Client: The target is a DUF4411 family protein from Methanobrevibacter, possibly a single domain of it. Its sequence is: MEILDNAKYIVDTNVYIRRSPQEEYEEEAFPIHWKNFDRLFKEGVIVSIDKVKEELNNKGDAFFLEWTKENEDNFYPNFDSETTPYLRKLSTIFPGWYNQNKEKADYFLIAFAKVKELTLVTQEKMNIDADKEKNYRIPTVCHKIGAKCTLKSCKLEYDESIDYDFECIDFVELVKRERLYNPNLFL
The starting binder is a 63-residue minibinder: LTEREKELITLIQMEKDLILYYKLSVEHIKNSSFSEEKKKKYLDVLNDDTKDVMEDIQERMAQ

Co-folded model of the target and the binder:
């Protein structure tokens, strides 16, 4: 199965969770953002993988059980011929981190983003100064394998003349890039 | 038009869209059935995020 030609972003589970009831970005409070987000998902600009679907369903929220069922055809397999070799490489480069993360979406998302040249969107904060490799968070791993990281928590400076292998951003950066605040779909 | 002039036209439209988004969102939250505590939390989130996006637009216009 191949990623669509329109694909630009792959999104971490913790971004989706913020739209559920009682969360900071609850959909009932911020409908414009999430309707624009869902349009991008239907257009194949935002893509997902089966491990993210599994994590959303494991939260047990009726909203996500319904949403993942409505979108069941839009989740890609966790493994394919391009991504599987890089999953093995990650386990060699970061063995302690791999041991902590091998059953989480994090492991698959990072490999997918790197190999497919997608921008990974996450709410995890960068911990570039972590003493132990096993404790690296998504933005830190992404940086160490050649991503340009554009997040509020990132203090690193990047050279704008360099083509980085992929990108890691937060939700606010996705809002800026894709204009998720665009009201015209609802006027 | 130059490429910079085209960019400025786009940034002006983005600013207009953001202002309208903010106005609509404030009205939506204030008129909602949420508790006053939740309305305050959502308005704080809206204000912080809108400020961040507006600053980015204005910085790009000043380049």
């Amino acid at each position: 199965m191949e990623i669509l030609d329109n694909a630009k972003y792959i999104v971490d589970t913790n971004v989706y969770i913020r739209r559920s009831p009682q969360e900071e970005y609850e959909e009932e409070a911020f409908p414009i953002h999430w309707k624009n987000f869902d349009r991008l998902f239907k257009e194949g600009v935002i893509v997902s993988i089966d491990k993210v679907k599994e994590e959303l369903n494991n939260k047990g929220d009726a909203f996500f059980l319904e949403w993942t069922k409505e979108n069941e055809d839009n989740f890609y397999p966790n493994f394919d011929s391009e991504t599987t070799p890089y999953l093995r490489k990650l386990s060699t480069i970061f063995p302690g981190w791999y041991n902590q993360n091998k059953e989480k979406a994090d492991y698959f998302l990072i490999a997918f983003a790197k190999v497919k040249e997608l921008t990974l969107v996450t709410q995890e904060k960068m911990n570039i100064d972590a003493d132990k490799e096993k404790n690296y968070r998504i933005p830190t791993v992404c940086h160490k394998i050649g991503a340009k990281c554009t997040l509020k928590s990132c203090k690193l400076e990047y050279d704008e003349s360099i083509d980085y292998d992929f990108e890691c951003i937060d939700f606010v950066e996705l809002v800026k890039r894709e204009r998720l605040y665009n009201p015209n779909l609802f006027l | 038009l130059t490429e910079r002039e085209k960019e400025l036209i786009t940034l002006i439209q983005m600013e207009k869209d953001l202002i309208l988004y903010y106005k609509l969102s404030v009205e939506h939250i204030k008129n909602s059935s949420f508790s006053e505590e939740k309305k305050k939390k959502y308005l704080d989130v809206l204000n912080d995020d809108t400020k961040d996006v507006m600053e980015d637009i204005q910085e790009r216009m000043a380049q």
How does it sit?

Consultant: Two binder helices, joined by a loop, lie across the target. In helix 1, Tyr21 lies against target Ile32, His33 and Tyr181 and hydrogen-bonds to that His33, while Asp17, Leu18 and Leu20 meet the target's loop around Tyr181 and Pro183. His28 and Ile29, near the end of the helix, reach target residues 28 to 31. In helix 2, Tyr42, Val45 and Leu46 gather around target Phe30, and Asp52 forms salt bridges with target Lys152 and Lys176. All of this is computed, not measured: each mutation's effect comes from comparing the modelled interface with and without it.

Client: Trial 1 combines Leu18 to Ile, Tyr21 to Gln and His28 to Ile. What happens?

Consultant: The trio comes out behind in the prediction, so the baseline stays as it is. Gln21 keeps only target Tyr181, losing Ile32 and both contacts with His33. Ile28 still touches target Ala29 and Pro31 but drops the hydrogen bond to the backbone of Glu28. Ile18 holds its place on Tyr181. A likely reason is that Gln lacks the aromatic face Tyr offers this patch, though the three changes can't be separated.

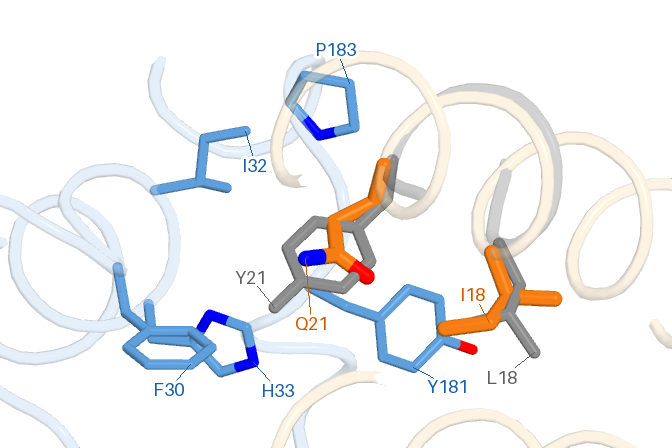
Tyr21 to Gln and Leu18 to Ile, with the old side chains in gray, the new ones in orange and target Phe30, Ile32, His33, Tyr181 and Pro183 in blue. The close-ups each come from a single predicted structure, whose polar contacts are dashed; the discussion ignores those that don't recur across predictions.

Client: Trial 2 pairs Thr10 to Ala with Ile29 to Val, both in helix 1.

Consultant: Predicted binding is far weaker, and neither mutation is kept. Ile29 rests against target Phe30; Val29 loses that and only grazes Ala29. Thr10 has just a marginal contact with target Arg179, which Ala10 gives up. Val's smaller side chain may fill the space by Phe30 less well, but so large a drop is more than these contacts explain.

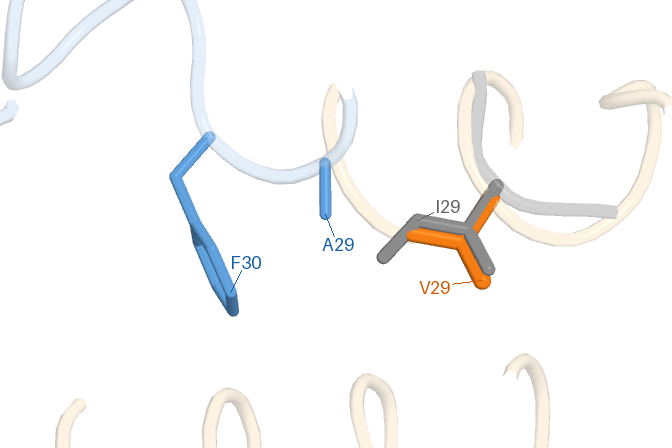
Ile29 to Val, beside target Ala29 and Phe30.

Client: Trial 3 is a single mutation in helix 2, Lys38 to Arg. Does swapping one positive charge for another matter?

Consultant: It is predicted to be beneficial, and Arg38 joins the baseline. Lys38 hydrogen-bonds to target Gln22. Arg38 hydrogen-bonds to that residue's backbone and also lies against it. The larger Arg head group, with more hydrogen-bonding capacity, probably suits this polar spot. Binder Asp49 also gains a salt bridge with target Lys152.

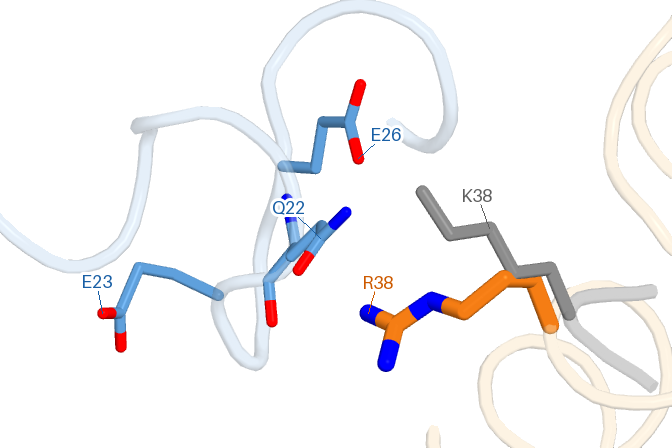
Lys38 to Arg, near target Gln22, Glu23 and Glu26.

Client: Trial 4 joins His28 to Thr with Lys41 to Phe, one in each helix.

Consultant: The pair comes out ahead in the prediction, and both mutations are carried forward. Thr28 gives up the hydrogen bond to the backbone of target Glu28 and the contact with Ala29, keeping only Pro31. Phe41 lies against target Glu24, where Lys41 has no lasting contact. Binder Leu24 now meets target Ile32, and Ile29 meets Ala29. The added hydrophobic contact may outweigh the lost hydrogen bond, but the trial can't say which mutation helps.

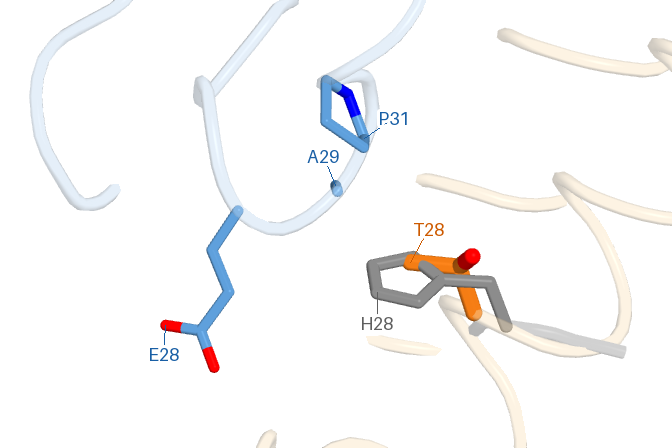
His28 to Thr, with target Glu28, Ala29 and Pro31.

Client: Trial 5 changes Ile29 to Gln, Val45 to Ser and Leu46 to Ile.

Consultant: Predicted binding is far weaker, and the baseline is unchanged. Before the change, Ile29 touches target Ala29, Val45 covers Glu24, Tyr25 and Phe30, and Leu46 sits on Phe30. Afterwards the model can't place the binder reliably, so no new contacts can be read. Two of the three mutations put polar side chains where greasy ones meet the target, a plausible cause, but the share of each is unknown.

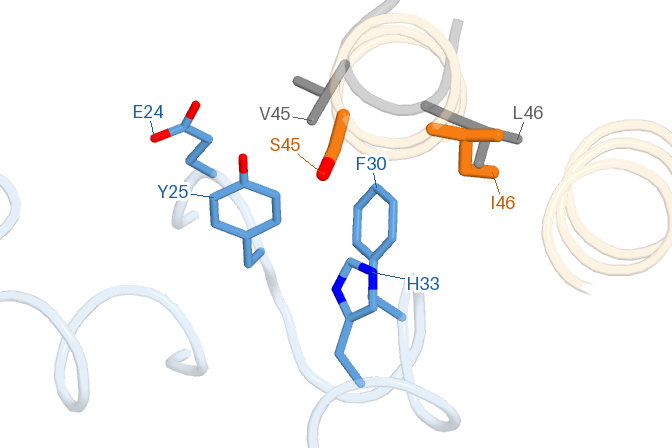
Val45 to Ser and Leu46 to Ile, with the variant laid onto the earlier design's pose near target Glu24, Tyr25, Phe30 and His33.

Client: Trial 6 brings Glu3 to Asp, Tyr21 to Phe and Lys30 to Gln, so position 21 is tested again.

Consultant: This set is predicted to be beneficial, and all three mutations enter the baseline. Phe21 keeps Tyr21's contacts with target Ile32, His33 and Tyr181 but loses the hydrogen bond to His33. Positions 3 and 30 have no lasting target contact before or after. The aromatic ring seems to matter more here than the hydroxyl, though the contacts don't show where the gain comes from.

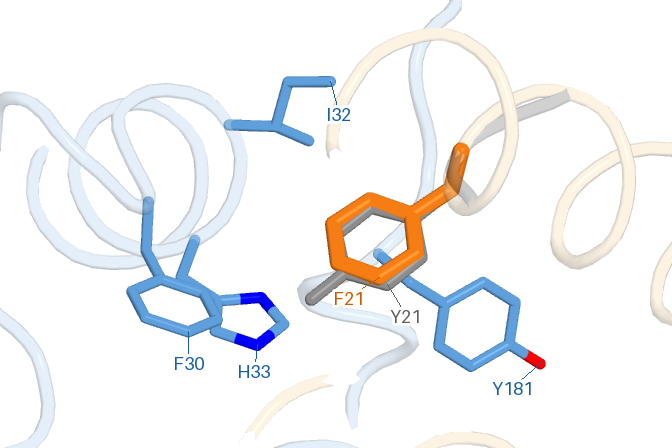
Tyr21 to Phe, against target Phe30, Ile32, His33 and Tyr181.

Client: Trial 7 is Met14 to Phe, one hydrophobic side chain for another in helix 1.

Consultant: It is predicted to be neutral, so the baseline keeps Met14. Both side chains rest against target Arg179. Binder Asp17 loses its contact with Tyr181, but the total hardly moves. The spot appears to accept either bulky hydrophobic residue.

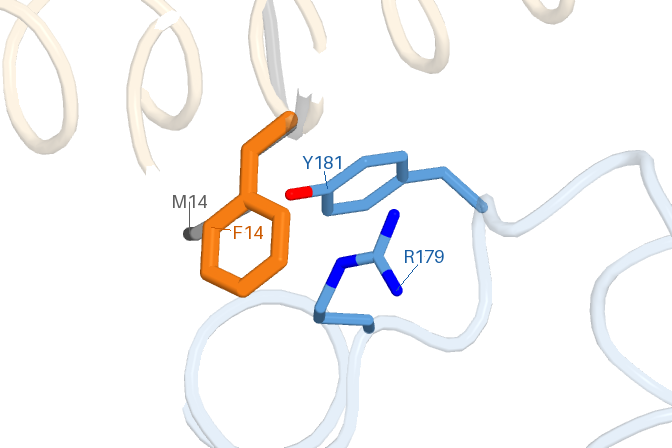
Met14 to Phe, beside target Arg179 and Tyr181.

Client: Trial 8 puts the original residues back at two positions, Thr28 to His and Arg38 to Lys, and adds Leu18 to Asn.

Consultant: The combination is predicted to be deleterious, and none of it is kept. His28 recovers the hydrogen bond to the backbone of target Glu28 and the contact with Ala29, yet that doesn't rescue the design. Lys38 has only a slight contact with target Gln22, whereas Arg38 holds it firmly. Asn18 still reaches Tyr181, but a polar side chain probably suits that contact less than Leu. The three effects remain tangled.

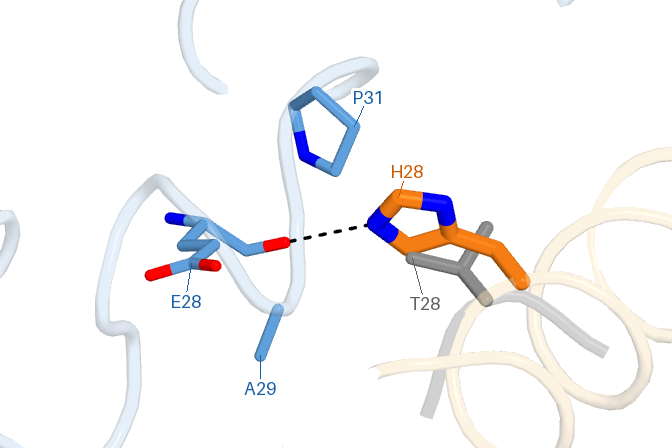
Thr28 to His, with target Glu28, Ala29 and Pro31.

Client: Trial 9 takes Phe34, in the loop between the helices, to Ile, and Asp52, in helix 2, to Gln.

Consultant: The pair comes out behind in the prediction, leaving the baseline as it was. Ile34 keeps target Glu28 and Ala29 but loses Glu26. Gln52 still touches target Lys176, but without a charge it can't form Asp52's salt bridge. New contacts from binder Ser32 and Ser33 to Glu28 don't make up the difference. The lost charge pairing is a reasonable suspect, though not an isolated one.

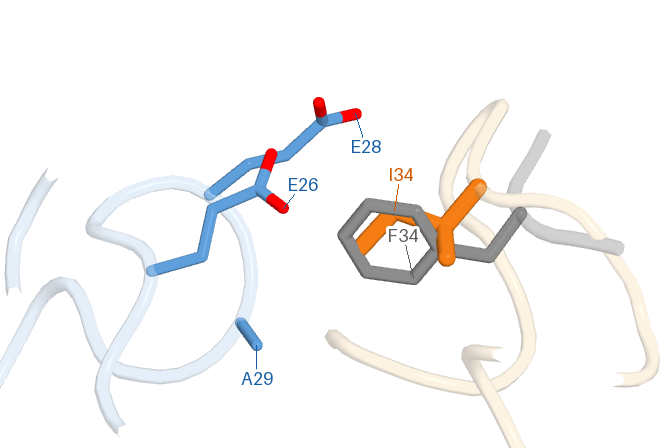
Phe34 to Ile, near target Glu26, Glu28 and Ala29.

Client: Trial 10 tests Leu46 to Ser alone.

Consultant: Predicted binding is weaker, and Leu46 stays. Ser46 still touches target Phe30, but its small, polar side chain probably makes a poorer partner for that ring. Changes appear elsewhere too: binder Asp17 moves from target Tyr181 and Pro183 to Asn182 and Asn184, and Phe21 loses Ile32.

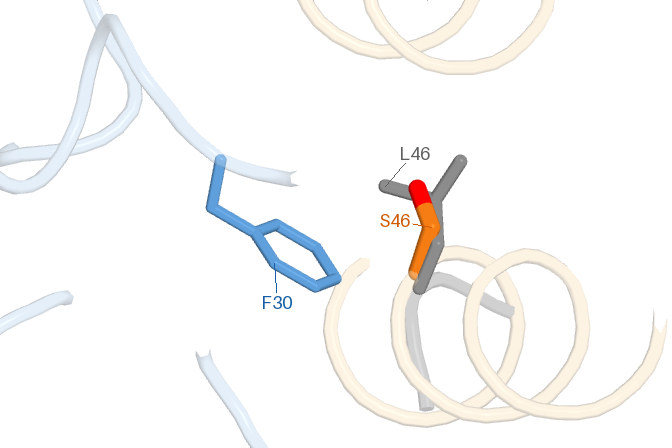
Leu46 to Ser, facing target Phe30.

Client: Trial 11 changes three contact residues: Asp17 to Leu, Phe21 to Met and Tyr42 to His.

Consultant: Predicted binding is far weaker, and the baseline holds. The binder is modelled in a different pose, and none of the three new side chains keeps a lasting target contact. That gives up Asp17 on Tyr181 and Pro183, Phe21 on its patch, and Tyr42's hydrogen bonds to Glu26 and to the backbone of Glu23. Losing two aromatic residues at once may be part of the cause, but no single mutation can be blamed.

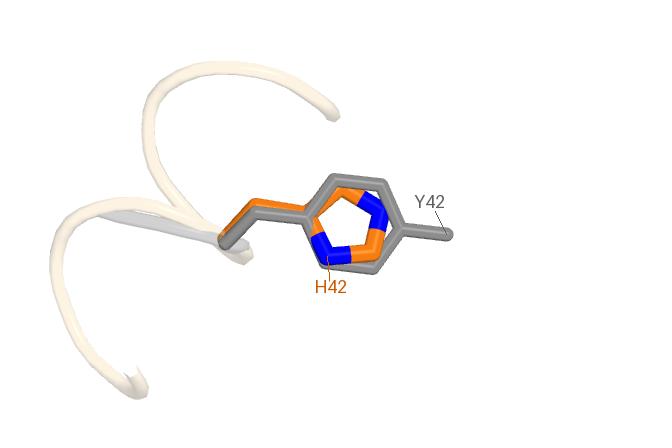
Tyr42 to His, with the old binder laid onto the new pose, where no target residue is close enough to be drawn.

Client: Trial 12 isolates position 21 with Phe21 to Leu. Can a greasy but non-aromatic side chain do the job?

Consultant: Not according to the model: predicted binding is far weaker, and Phe21 remains. Leu21 still meets target Ile32 and Tyr181 but loses His33. Binder Asp17 also leaves Tyr181 and Pro183, and Leu24 leaves Ile32. Leu has no flat ring to set against His33 and Tyr181, which probably counts against it.

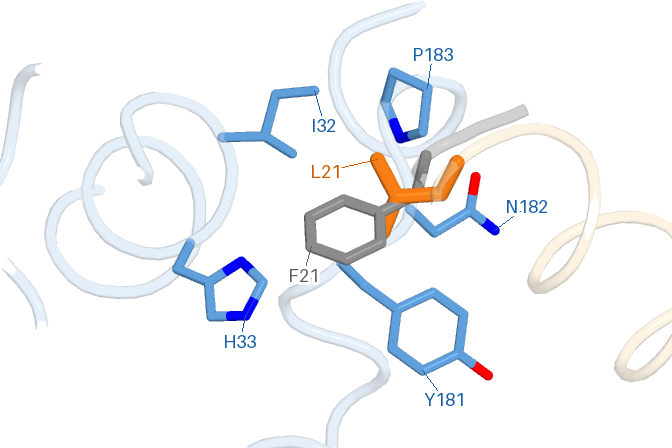
Phe21 to Leu, with target Ile32, His33, Tyr181, Asn182 and Pro183.

Client: Trial 13 cuts the same side chain back further, Phe21 to Ala.

Consultant: This too comes out behind in the prediction, though by less than Leu21, and the baseline is unchanged. Ala21 keeps only target Tyr181. Asp17 shifts to Asn182, and Leu24 trades Ile32 for Pro183. The missing ring fits both results, but the contacts don't explain why Leu fares worse than the smaller Ala.

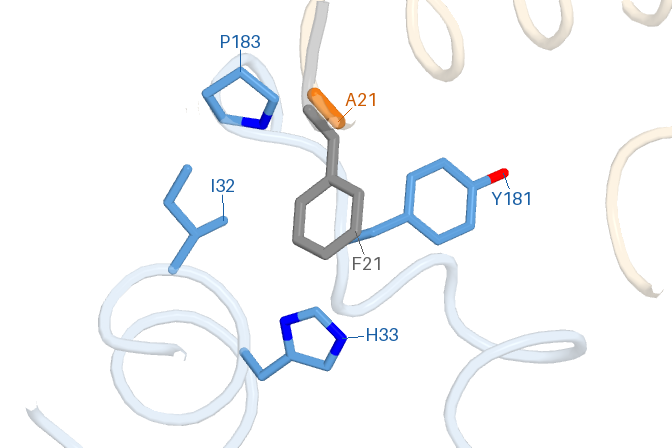
Phe21 to Ala, beside target Ile32, His33, Tyr181 and Pro183.

Client: Trial 14 combines Leu20 to Phe, Asp52 to Ser and Ile57 to Tyr.

Consultant: The set is predicted to be deleterious and isn't adopted. Tyr57 gains a hydrogen bond to target Tyr181, where Ile57 makes only a marginal contact. Against that, Phe20 loses Leu20's contact with Pro183, and Ser52, being uncharged, loses the salt bridge with Lys176. The new hydrogen bond evidently doesn't compensate for the rest.

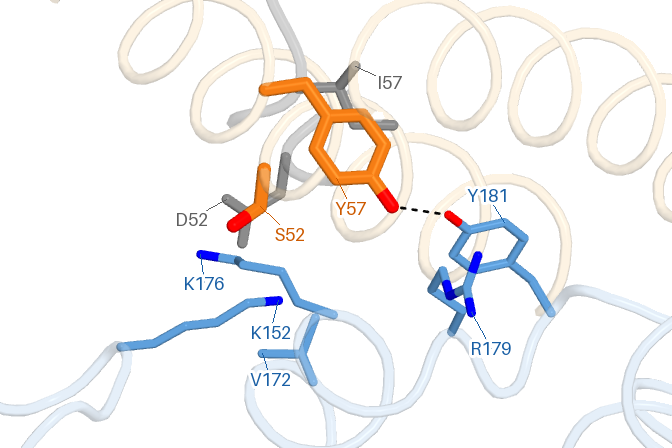
Asp52 to Ser and Ile57 to Tyr, near target Lys152, Val172, Lys176, Arg179 and Tyr181.

Client: Trial 15 pairs Leu46 to Ala with Asp52 to Ala.

Consultant: Predicted binding is far weaker, and neither mutation is kept. Ala46 still touches target Phe30, but with less side chain to offer. Ala52 has no charge and is left with a slight contact with Lys176. Both losses plausibly contribute, in proportions the trial can't give.

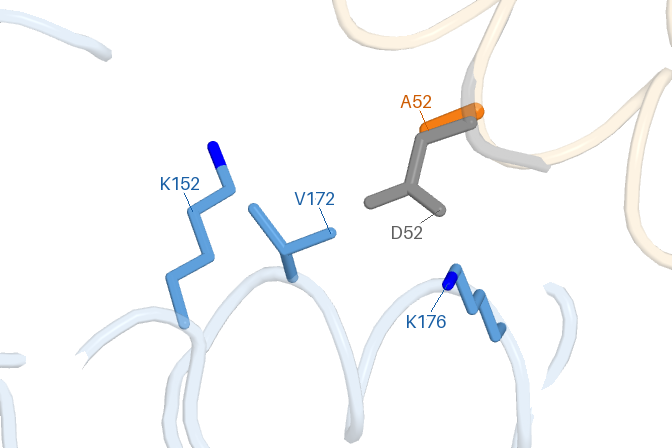
Asp52 to Ala, with target Lys152, Val172 and Lys176.

Client: Which design is the overall best, then?

Consultant: The one from trial 6, which carries Glu3 to Asp, Tyr21 to Phe, His28 to Thr, Lys30 to Gln, Lys38 to Arg and Lys41 to Phe. It is predicted to bind far more strongly than the start, and its modelled interface is confident. Whether it binds in reality is unknown. Its sequence is: LTDREKELITLIQMEKDLILFYKLSVETIQNSSFSEERKKFYLDVLNDDTKDVMEDIQERMAQ

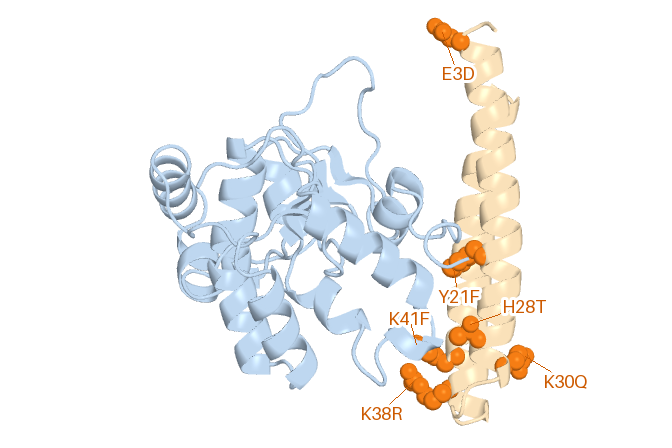
The whole final complex, with the target in pale blue, the binder in pale orange and the side chains that differ from the start as orange spheres.

Client: What does this target want from a binder?

Consultant: The predictions favor an aromatic residue at position 21, against target Ile32, His33 and Tyr181. Leu and Ala each fall behind there on their own, and Gln and Met do so in combinations. Phe arrives in a winning set, so its edge over Tyr isn't proven. Around target Phe30 they favor hydrophobic side chains: Leu46 is better than Ser in a direct test, while the support for Ile29 and Val45 comes only from grouped mutations.

At position 38, Arg beats Lys on its own, beside target Gln22. At position 52, an acid facing target Lys176 looks valuable, since Gln, Ser and Ala all appear in losing sets, though never alone. Thr28 and Phe41 succeed together, so their separate worth is open. Position 14 tolerates Met or Phe.

What to avoid is removing the ring at 21, putting a small polar residue at 46 or, with less certainty, giving up the negative charge at 52. A new hydrogen bond elsewhere is no guarantee of repair: trials 8 and 14 each gain one and still fall behind.